# Nanobody mutations against a Sphingobacterium adhesin head protein

The target is an auto-transporter adhesin head GIN domain-containing protein from Sphingobacterium, possibly a single domain of it.

Target sequence: MKWSIILLSILIMQSCQITNLGKKDRHSLYINTTIPAYSSLVISTENAKSFSFEALAKSNGNITLKTHDTELNMDQDNKYALNVDDSENVKFTNSSNLTRVIKLKIFNHSARVIQNIEQL

Starting nanobody, numbered sequentially along the chain: QVQLQESGGGLVQPGGSLRLSCAASGSTSGILFMGWYRQAPGKQRELVAAISPSGRARYADSVKGRFTISRDNAKNTVYLQMNSLKPEDTAVYYCTAFDRGTLTLYWGQGTQVTVSS

Predicted starting complex, target first:
């Protein structure tokens, strides 16, 4: 919806693009990756610091999102946004014999993001 | 970058056998598991077998007892011995390697296996 009032949204975007060279916008990491069959993608940070994420499953079903406090099955093309506390991580598990595509935005992190693939 | 080259596909009668090979080249020091997927016409690519660096193997239920995956870590090569082949095994077989350094599942070009009389 940030573009819904087109003139206002466009003005805001143009203003951010001009003043923010965006490239010191160090708070977002975008991940687009394939989770192999029977594998989990694990996201954490150095020194186990907290972070936030938005996750989008680009394949039909069968990705389980698990944090310390939440476990759910991701529907295709639905966005899931959660916070991960200190000393915790998030896992995206593909328990199928097919590959699965996932897109992530990692933000509000103060430490380097660590990505790992675990075989089930 | 990892490059994968499959060989060993072909036409075989039901009940016959084939042995597929796949050699990995390029930046191979980070390869974790290797494996085989297959794709029949009109279907998605599905895992057939995967093998870890230590030799631990996983198989699709449809091929257990008939197929055996193995690997030679010194040669960065994975093999699939396919016995008791059935017409439903007909597919393009793709070699795969997962590299932990790039977090990427690499794919070969595929080799056709056709099981038909």
């Amino acid at each position: 919806m940030k573009w819904s009032i087109i003139l206002l949204s466009i003005l805001i975007m143009q203003s951010c693009q001009i003043t923010n060279l965006g490239k010191k916008d160090r708070h977002s990491l975008y991940i687009n990756t394939t989770i192999p069959a029977y594998s989990s993608l694990v996201i954490s940070t150095e020194n186990a610091k907290s972070f936030s994420f938005e996750a989008l499953a680009k394949s039909n079903g069968n990705i389980t999102l698990k944090t310390h406090d939440t476990e759910l099955n991701m529907d295709q093309d639905n966005k899931y946004a959660l916070n991960v506390d200190d000393s915790e991580n998030v896992k995206f598990t593909n328990s199928s014999n097919l590959t699965r595509v996932i897109k992530l935005k990692i933000f509000n992190h103060s430490a380097r993001v660590i990505q790992n693939i675990e075989q089930l | 970058q990892v490059q994968l080259q499959e060989s060993g596909g072909g036409l075989v009668q039901p009940g016959g056998s084939l042995r597929l090979s796949c050699a990995a080249s390029g930046s191979t020091s980070g390869i974790l598991f290797m494996g085989w997927y297959r794709q029949a016409p009109g279907k998605q690519r599905e895992l057939v077998a995967a093998i870890s660096p230590s030799g631990r193997a996983r198989y699709a239920d449809s091929v257990k007892g008939r197929f055996t995956i193995s690997r030679d870590n010194a040669k960065n090569t994975v093999y699939l011995q396919m016995n008791s082949l059935k017409p439903e095994d007909t597919a393009v077989y793709y070699c795969t390697a997962f590299d932990r350094g790039t977090l990427t599942l690499y794919w070969g070009q595929g080799t056709q296996v056709t099981v038909s009389s």

All structures and binding outcomes here come from computation, and none has been measured.

## 1. S54D+A57T+L103K

The S54D+A57T+L103K mutant ranks worse than the starting design, which remains the current lead. In that design, Ser54 and Ala57 of the binder's CDR2 make no steady contact, while Leu103 in CDR3 rests against the target's Gln115. The mutant cannot be placed reliably on the target, so its contacts are unknown. A charged lysine may suit this spot less well than leucine, though the CDR2 mutations could also contribute.

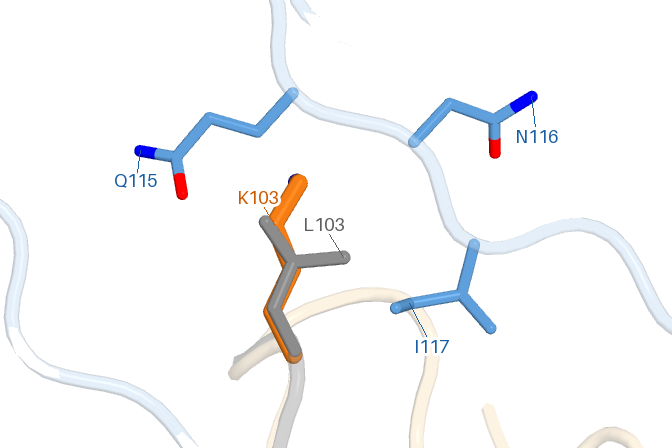
L103K, overlaid on the lead's pose near target Gln115, Asn116 and Ile117, with the old side chain gray, the new one orange and the target's residues blue. Dashes in these pictures mark polar contacts in a single prediction; the text follows the consensus of the predictions, so the two can differ.

## 2. F33W+S52P

Predicted binding is far weaker with F33W+S52P. In the lead, Phe33 of CDR1 lies against the target's Pro36 and Gln119, and Ser52 of CDR2 only grazes Gln119. No dependable pose emerges for the mutant. Tryptophan may be too large for the space, and proline may distort the CDR2 backbone.

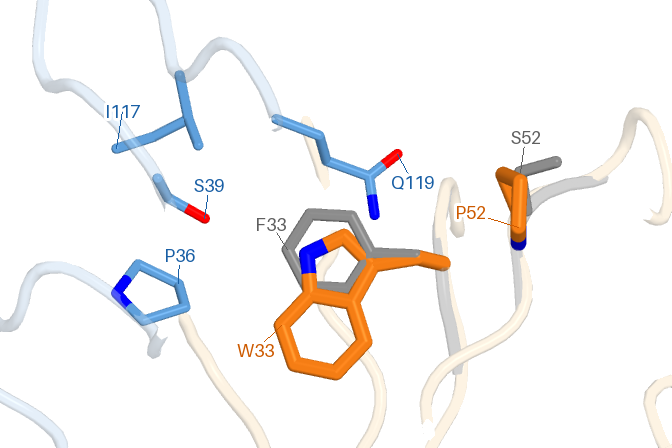
F33W+S52P superimposed on the lead's pose, with target Pro36, Ser39, Ile117 and Gln119.

## 3. F98L+L103F

F98L+L103F, which swaps the side chains of two CDR3 positions, ranks far worse. The lead's Phe98 covers the target's Pro36 and Ile117, a nonpolar surface well suited to a flat ring, while its Leu103 meets Gln115. The mutant's placement is uncertain. Both positions stay hydrophobic, which suggests that shape matters here as well as nonpolar character.

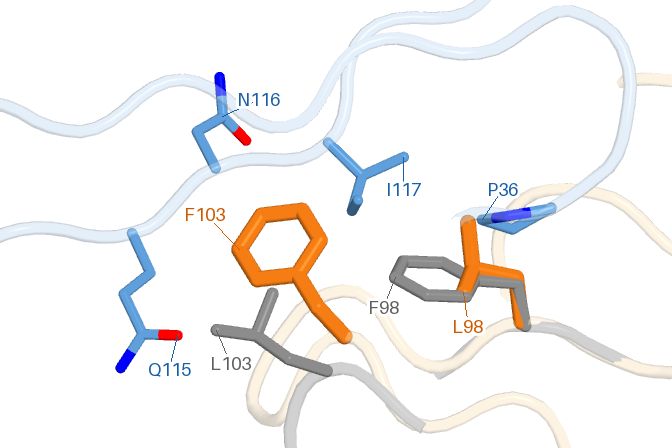
F98L+L103F laid over the lead's pose, beside target Pro36, Gln115, Asn116 and Ile117.

## 4. F98Q+L105F

With F98Q+L105F, predicted binding falls far below the lead's. Binder Phe98 and Leu105, both in CDR3, originally share contact with the target's Pro36. The mutant has no trustworthy pose. Glutamine would bring a polar amide to the nonpolar Pro36 and Ile117, and a ring at 105 may not fit where leucine does.

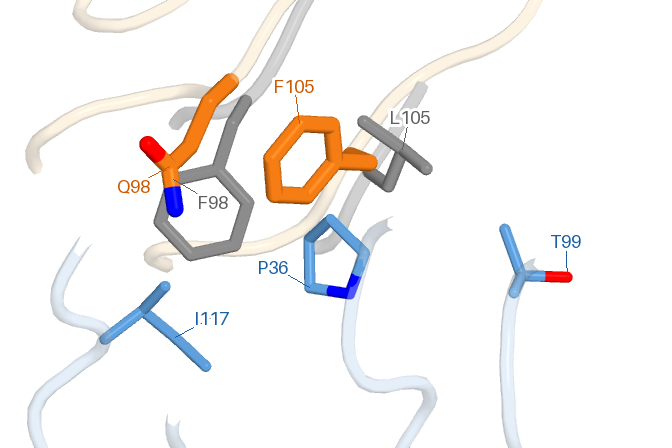
F98Q+L105F overlaid on the lead's pose, with target Pro36, Thr99 and Ile117.

## 5. L103P+L105E

L103P+L105E ranks far worse. It removes the CDR3 leucines that touch the target's Gln115 and Pro36, and the resulting complex is too uncertain to read. Proline restricts the loop and lacks a backbone NH, while glutamate would put a charge beside a nonpolar ring. Either could account for the loss.

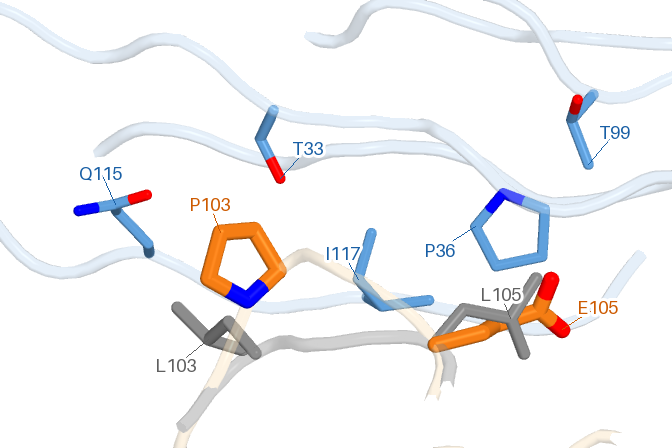
L103P+L105E set onto the lead's pose, near target Thr33, Pro36, Thr99, Gln115 and Ile117.

## 6. S52G+L105S

The S52G+L105S mutant is predicted to bind far more weakly, and it finds no reliable pose. The lead's Ser52 makes only glancing contact with target Gln119, so the loss of Leu105's packing on target Pro36 is a plausible cause. Glycine could also loosen CDR2, and this pair cannot separate the two effects.

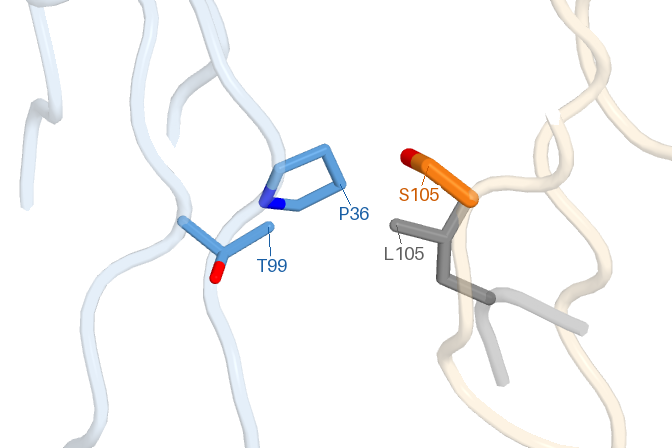
L105S in close-up, with target Pro36 and Thr99.

## 7. R58Y+F98I+L103V

R58Y+F98I+L103V lands far behind the lead in the ranking. Binder Arg58, in CDR2, lies along the target's Tyr38 and hydrogen-bonds to the backbone of its Leu120. Tyrosine is unlikely to reproduce that geometry. In CDR3, isoleucine and valine branch close to the backbone and may fit less well against target Pro36, Ile117 and Gln115. Without a dependable mutant pose, these remain guesses.

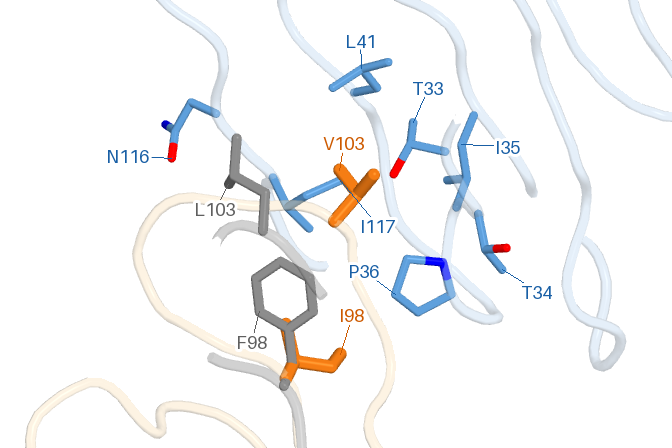
F98I+L103V superimposed on the lead's pose, with target Thr33, Thr34, Pro36, Leu41 and Ile117 among the residues drawn.

## 8. S52H+L103Q+L105A

Predicted binding drops sharply with S52H+L103Q+L105A, and the binder's position becomes uncertain. Histidine adds a ring where the small Ser52 just reaches target Gln119. Glutamine makes position 103 polar, and alanine trims away most of the side chain that meets target Pro36. Reduced nonpolar packing by CDR3 is one reasonable reading.

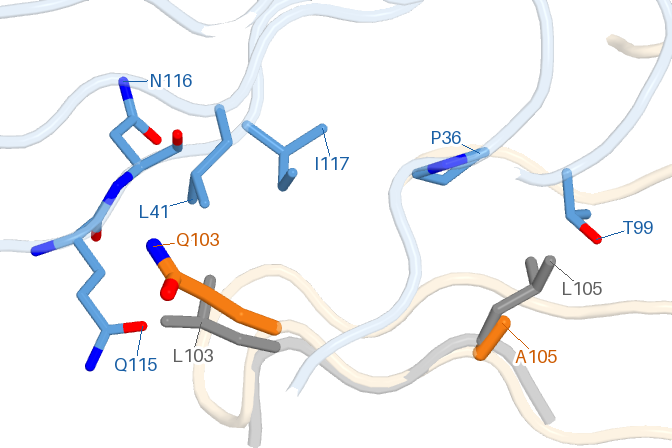
L103Q+L105A laid over the lead's pose, near target Pro36, Leu41, Gln115 and Ile117.

## 9. F98S+L103M

F98S+L103M ranks far worse and yields no reliable complex. Methionine is a fairly conservative substitute for the leucine against target Gln115, whereas serine is far too small to cover target Pro36 and Ile117 as Phe98 does. The missing ring is the more obvious suspect, although neither mutation is tested alone.

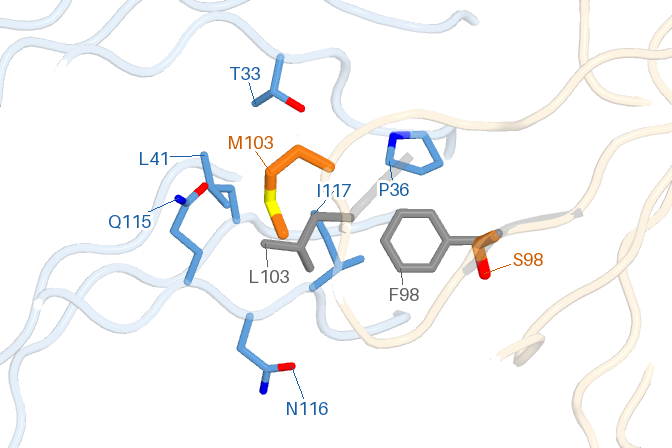
F98S+L103M overlaid on the lead's pose, with target Thr33, Pro36, Leu41, Gln115 and Ile117.

## 10. F98I+L103Q+L105Y

For F98I+L103Q+L105Y, predicted binding is far weaker. The mutations replace the CDR3 side chains that meet target Pro36, Ile117 and Gln115, and the mutant cannot be positioned with any certainty. A ring at 105 does not appear to make up for the accompanying changes, perhaps because this loop depends on a close fit at each position.

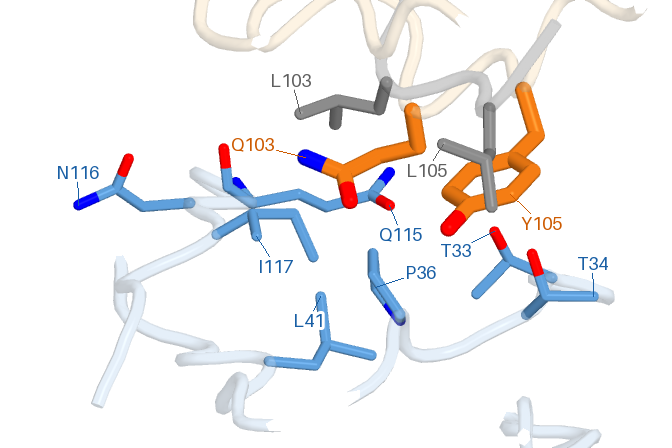
L103Q+L105Y in close-up, near target Thr33, Thr34, Pro36, Leu41 and Gln115.

## 11. S52T+R58Q

The CDR2 pair S52T+R58Q ranks far worse, even with CDR3 untouched. Threonine adds a methyl group near target Gln119. Glutamine is shorter than arginine and uncharged, so it may fail to preserve the contacts with target Tyr38 and Leu120. The mutant's pose is too doubtful to confirm this.

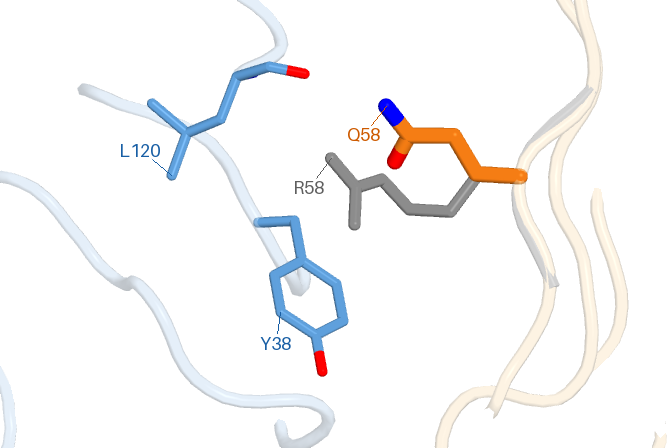
R58Q set onto the lead's pose, beside target Tyr38 and Leu120.

## 12. F33N+R58I

F33N+R58I gives far weaker predicted binding and no dependable pose, leaving the starting design as the current lead. Asparagine offers much less nonpolar surface than Phe33 to the target's Pro36 and Gln119. Isoleucine lacks the length and flat end group that Arg58 brings to target Tyr38. Both losses may matter.

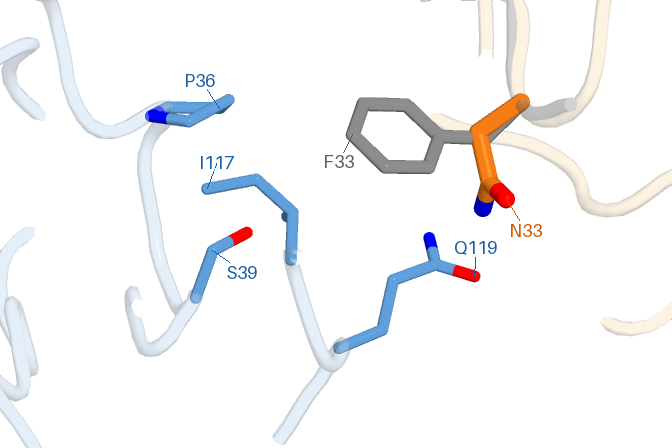
F33N superimposed on the lead's pose, with target Pro36, Ser39, Ile117 and Gln119.

## 13. F33M+S52N

F33M+S52N ranks far better and becomes the current lead. Binder Met33 keeps the contact with target Gln119 and trades Pro36 for Ile117. Where Ser52 only grazed Gln119, Asn52 hydrogen-bonds to it. Elsewhere in CDR2, Arg56 gains a hydrogen bond to the Gln119 backbone, while Arg58 loses its bond to the backbone of target Leu120.

A flexible nonpolar chain at 33 may settle more easily than a ring, and asparagine seems to have the length and polarity to pair with the glutamine. The gain belongs to the two mutations together.

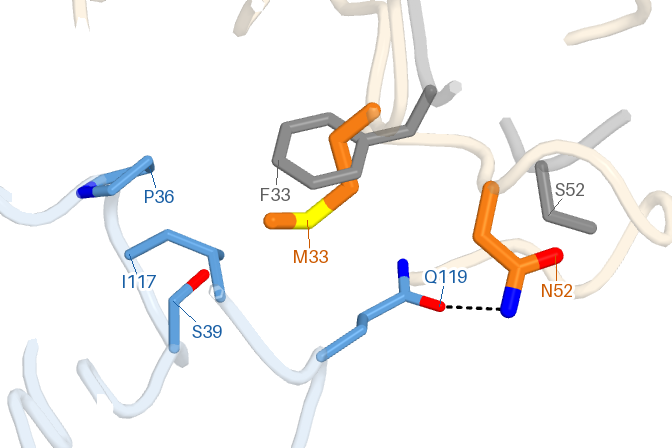
F33M+S52N in close-up, with target Pro36, Ser39, Ile117 and Gln119.

## 14. R56K+F98L+L103I

Predicted binding is weaker with R56K+F98L+L103I, so the F33M+S52N design stays in front. The lead's Arg56 lies against target Gln119 and hydrogen-bonds to its side chain and to the backbones of Gln119 and Leu120. Lys56 merely brushes those residues. Binder Leu98 keeps target Ile117 but loses Pro36.

In this lead, Leu103 forms a backbone hydrogen bond with target Thr33 and nestles against Thr33, Leu41 and Gln115. Ile103 retains the bond and the Gln115 contact, but gives up packing with Thr33 and Leu41 for Ile117. Poorer CDR3 packing could explain the decline, though the CDR2 loss cannot be separated from it.

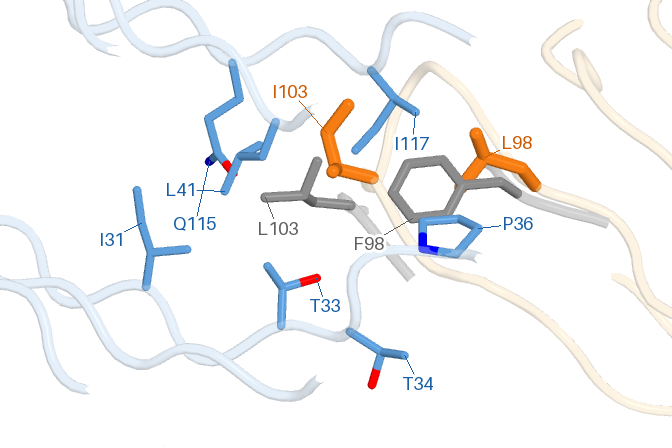
F98L+L103I in close-up, with target Thr33, Pro36, Leu41, Gln115 and Ile117 among the residues drawn.

## 15. M33L+R56K+R100N

M33L+R56K+R100N ranks better and takes over as the current lead. Binder Leu33 keeps target Ile117 and Gln119 and recovers Pro36. In CDR3, Arg100 had no steady contact, whereas Asn100 sits against target Asn116 and hydrogen-bonds to it and to the Ile117 backbone. Binder Leu32 now touches Ile117, and Gly101 gains a backbone hydrogen bond with target Gln115.

A short amide can both donate and accept hydrogen bonds, which may let CDR3 sit closer to this strand. Lys56 again gives up the arginine's bonds and only skims target Gln119 and Leu120. Since R56K appears in both a better and a worse mutant, those bonds seem dispensable, but the lysine is not shown to help.

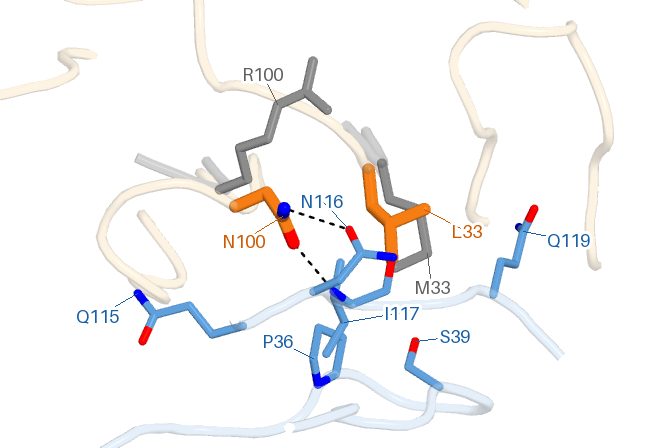
M33L+R100N in close-up, with target Pro36, Gln115, Asn116, Ile117 and Gln119.

## 16. R58Y+L103R+L105E

R58Y+L103R+L105E ranks far worse than the current lead and has no reliable pose. The lead's Leu103 is tucked among target Ile31, Thr33, Leu41 and Gln115, its Leu105 rests on Thr34, and its Arg58 lies against Tyr38. Burying an arginine among the largely nonpolar neighbors of 103 is probably costly. The glutamate at 105 and tyrosine at 58 may add to the penalty.

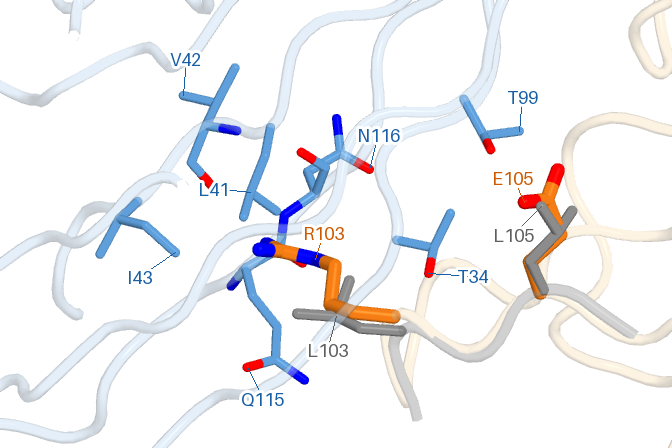
L103R+L105E overlaid on the lead's pose, with target Thr34, Leu41, Ile43 and Gln115 among the residues drawn.

## 17. L33E+F98M

With L33E+F98M, predicted binding is far weaker, and the lead is retained. Binder Leu33 and Phe98 both cover the target's Pro36 and Ile117, with Leu33 also reaching Gln119. The mutant's placement is uncertain. Glutamate would push a charge toward this nonpolar patch, while methionine lacks the ring's broad face.

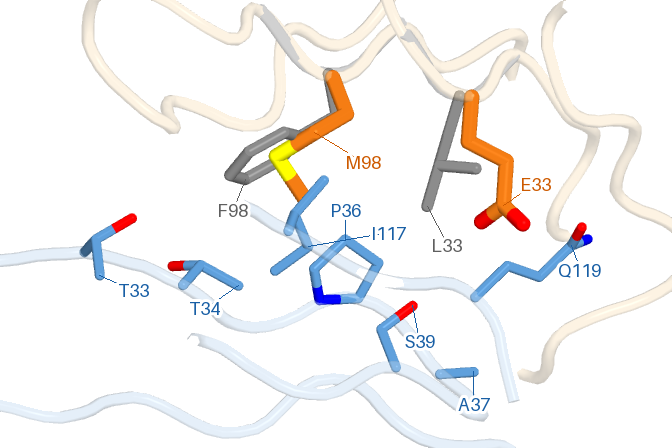
L33E+F98M laid over the lead's pose, near target Pro36, Ser39, Ile117 and Gln119.

## The final design and what the target favors

The best design is mutant 15, which carries F33L+S52N+R56K+R100N relative to the start. It ranks far better than the starting nanobody, and its interface is predicted with confidence.

Final sequence: QVQLQESGGGLVQPGGSLRLSCAASGSTSGILLMGWYRQAPGKQRELVAAINPSGKARYADSVKGRFTISRDNAKNTVYLQMNSLKPEDTAVYYCTAFDNGTLTLYWGQGTQVTVSS

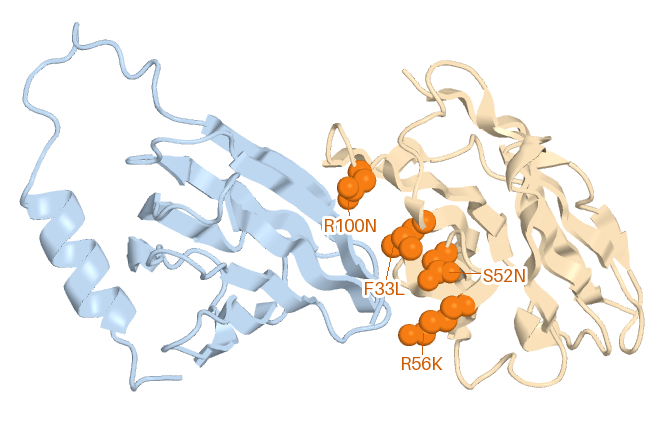
The final complex, with the target pale blue, the binder pale orange and the side chains that differ from the start as orange spheres.

The predictions favor close nonpolar packing on the target's Pro36 and Ile117, supplied by a medium-sized aliphatic residue at binder position 33, leucine or methionine, and by Phe98. They also favor Leu103 among target Ile31, Thr33, Leu41 and Gln115, and Leu105 on target Thr34. Around this packing, short neutral amides suit the polar groups: binder Asn52 pairs with target Gln119, and Asn100 with target Asn116 and the Ile117 backbone.

Binder Arg58 is best kept against target Tyr38, while position 56 accommodates arginine or lysine. The framework also contributes, with binder Tyr37, Gln44, Glu46, Leu47 and Trp107 engaging target Ala37, Tyr38 and the Asn97 to Thr99 loop. Those framework positions are never varied, so their preferences are unknown.

Because mutations always come in groups, the preference at any one position is an inference. The predictions argue against tryptophan or polar residues at 33, and against proline, glycine, histidine or threonine at 52. Above all, they disfavor replacing Arg58, Phe98, Leu103 or Leu105, since every mutant that alters any of them ranks worse, even when the substitute is chemically similar.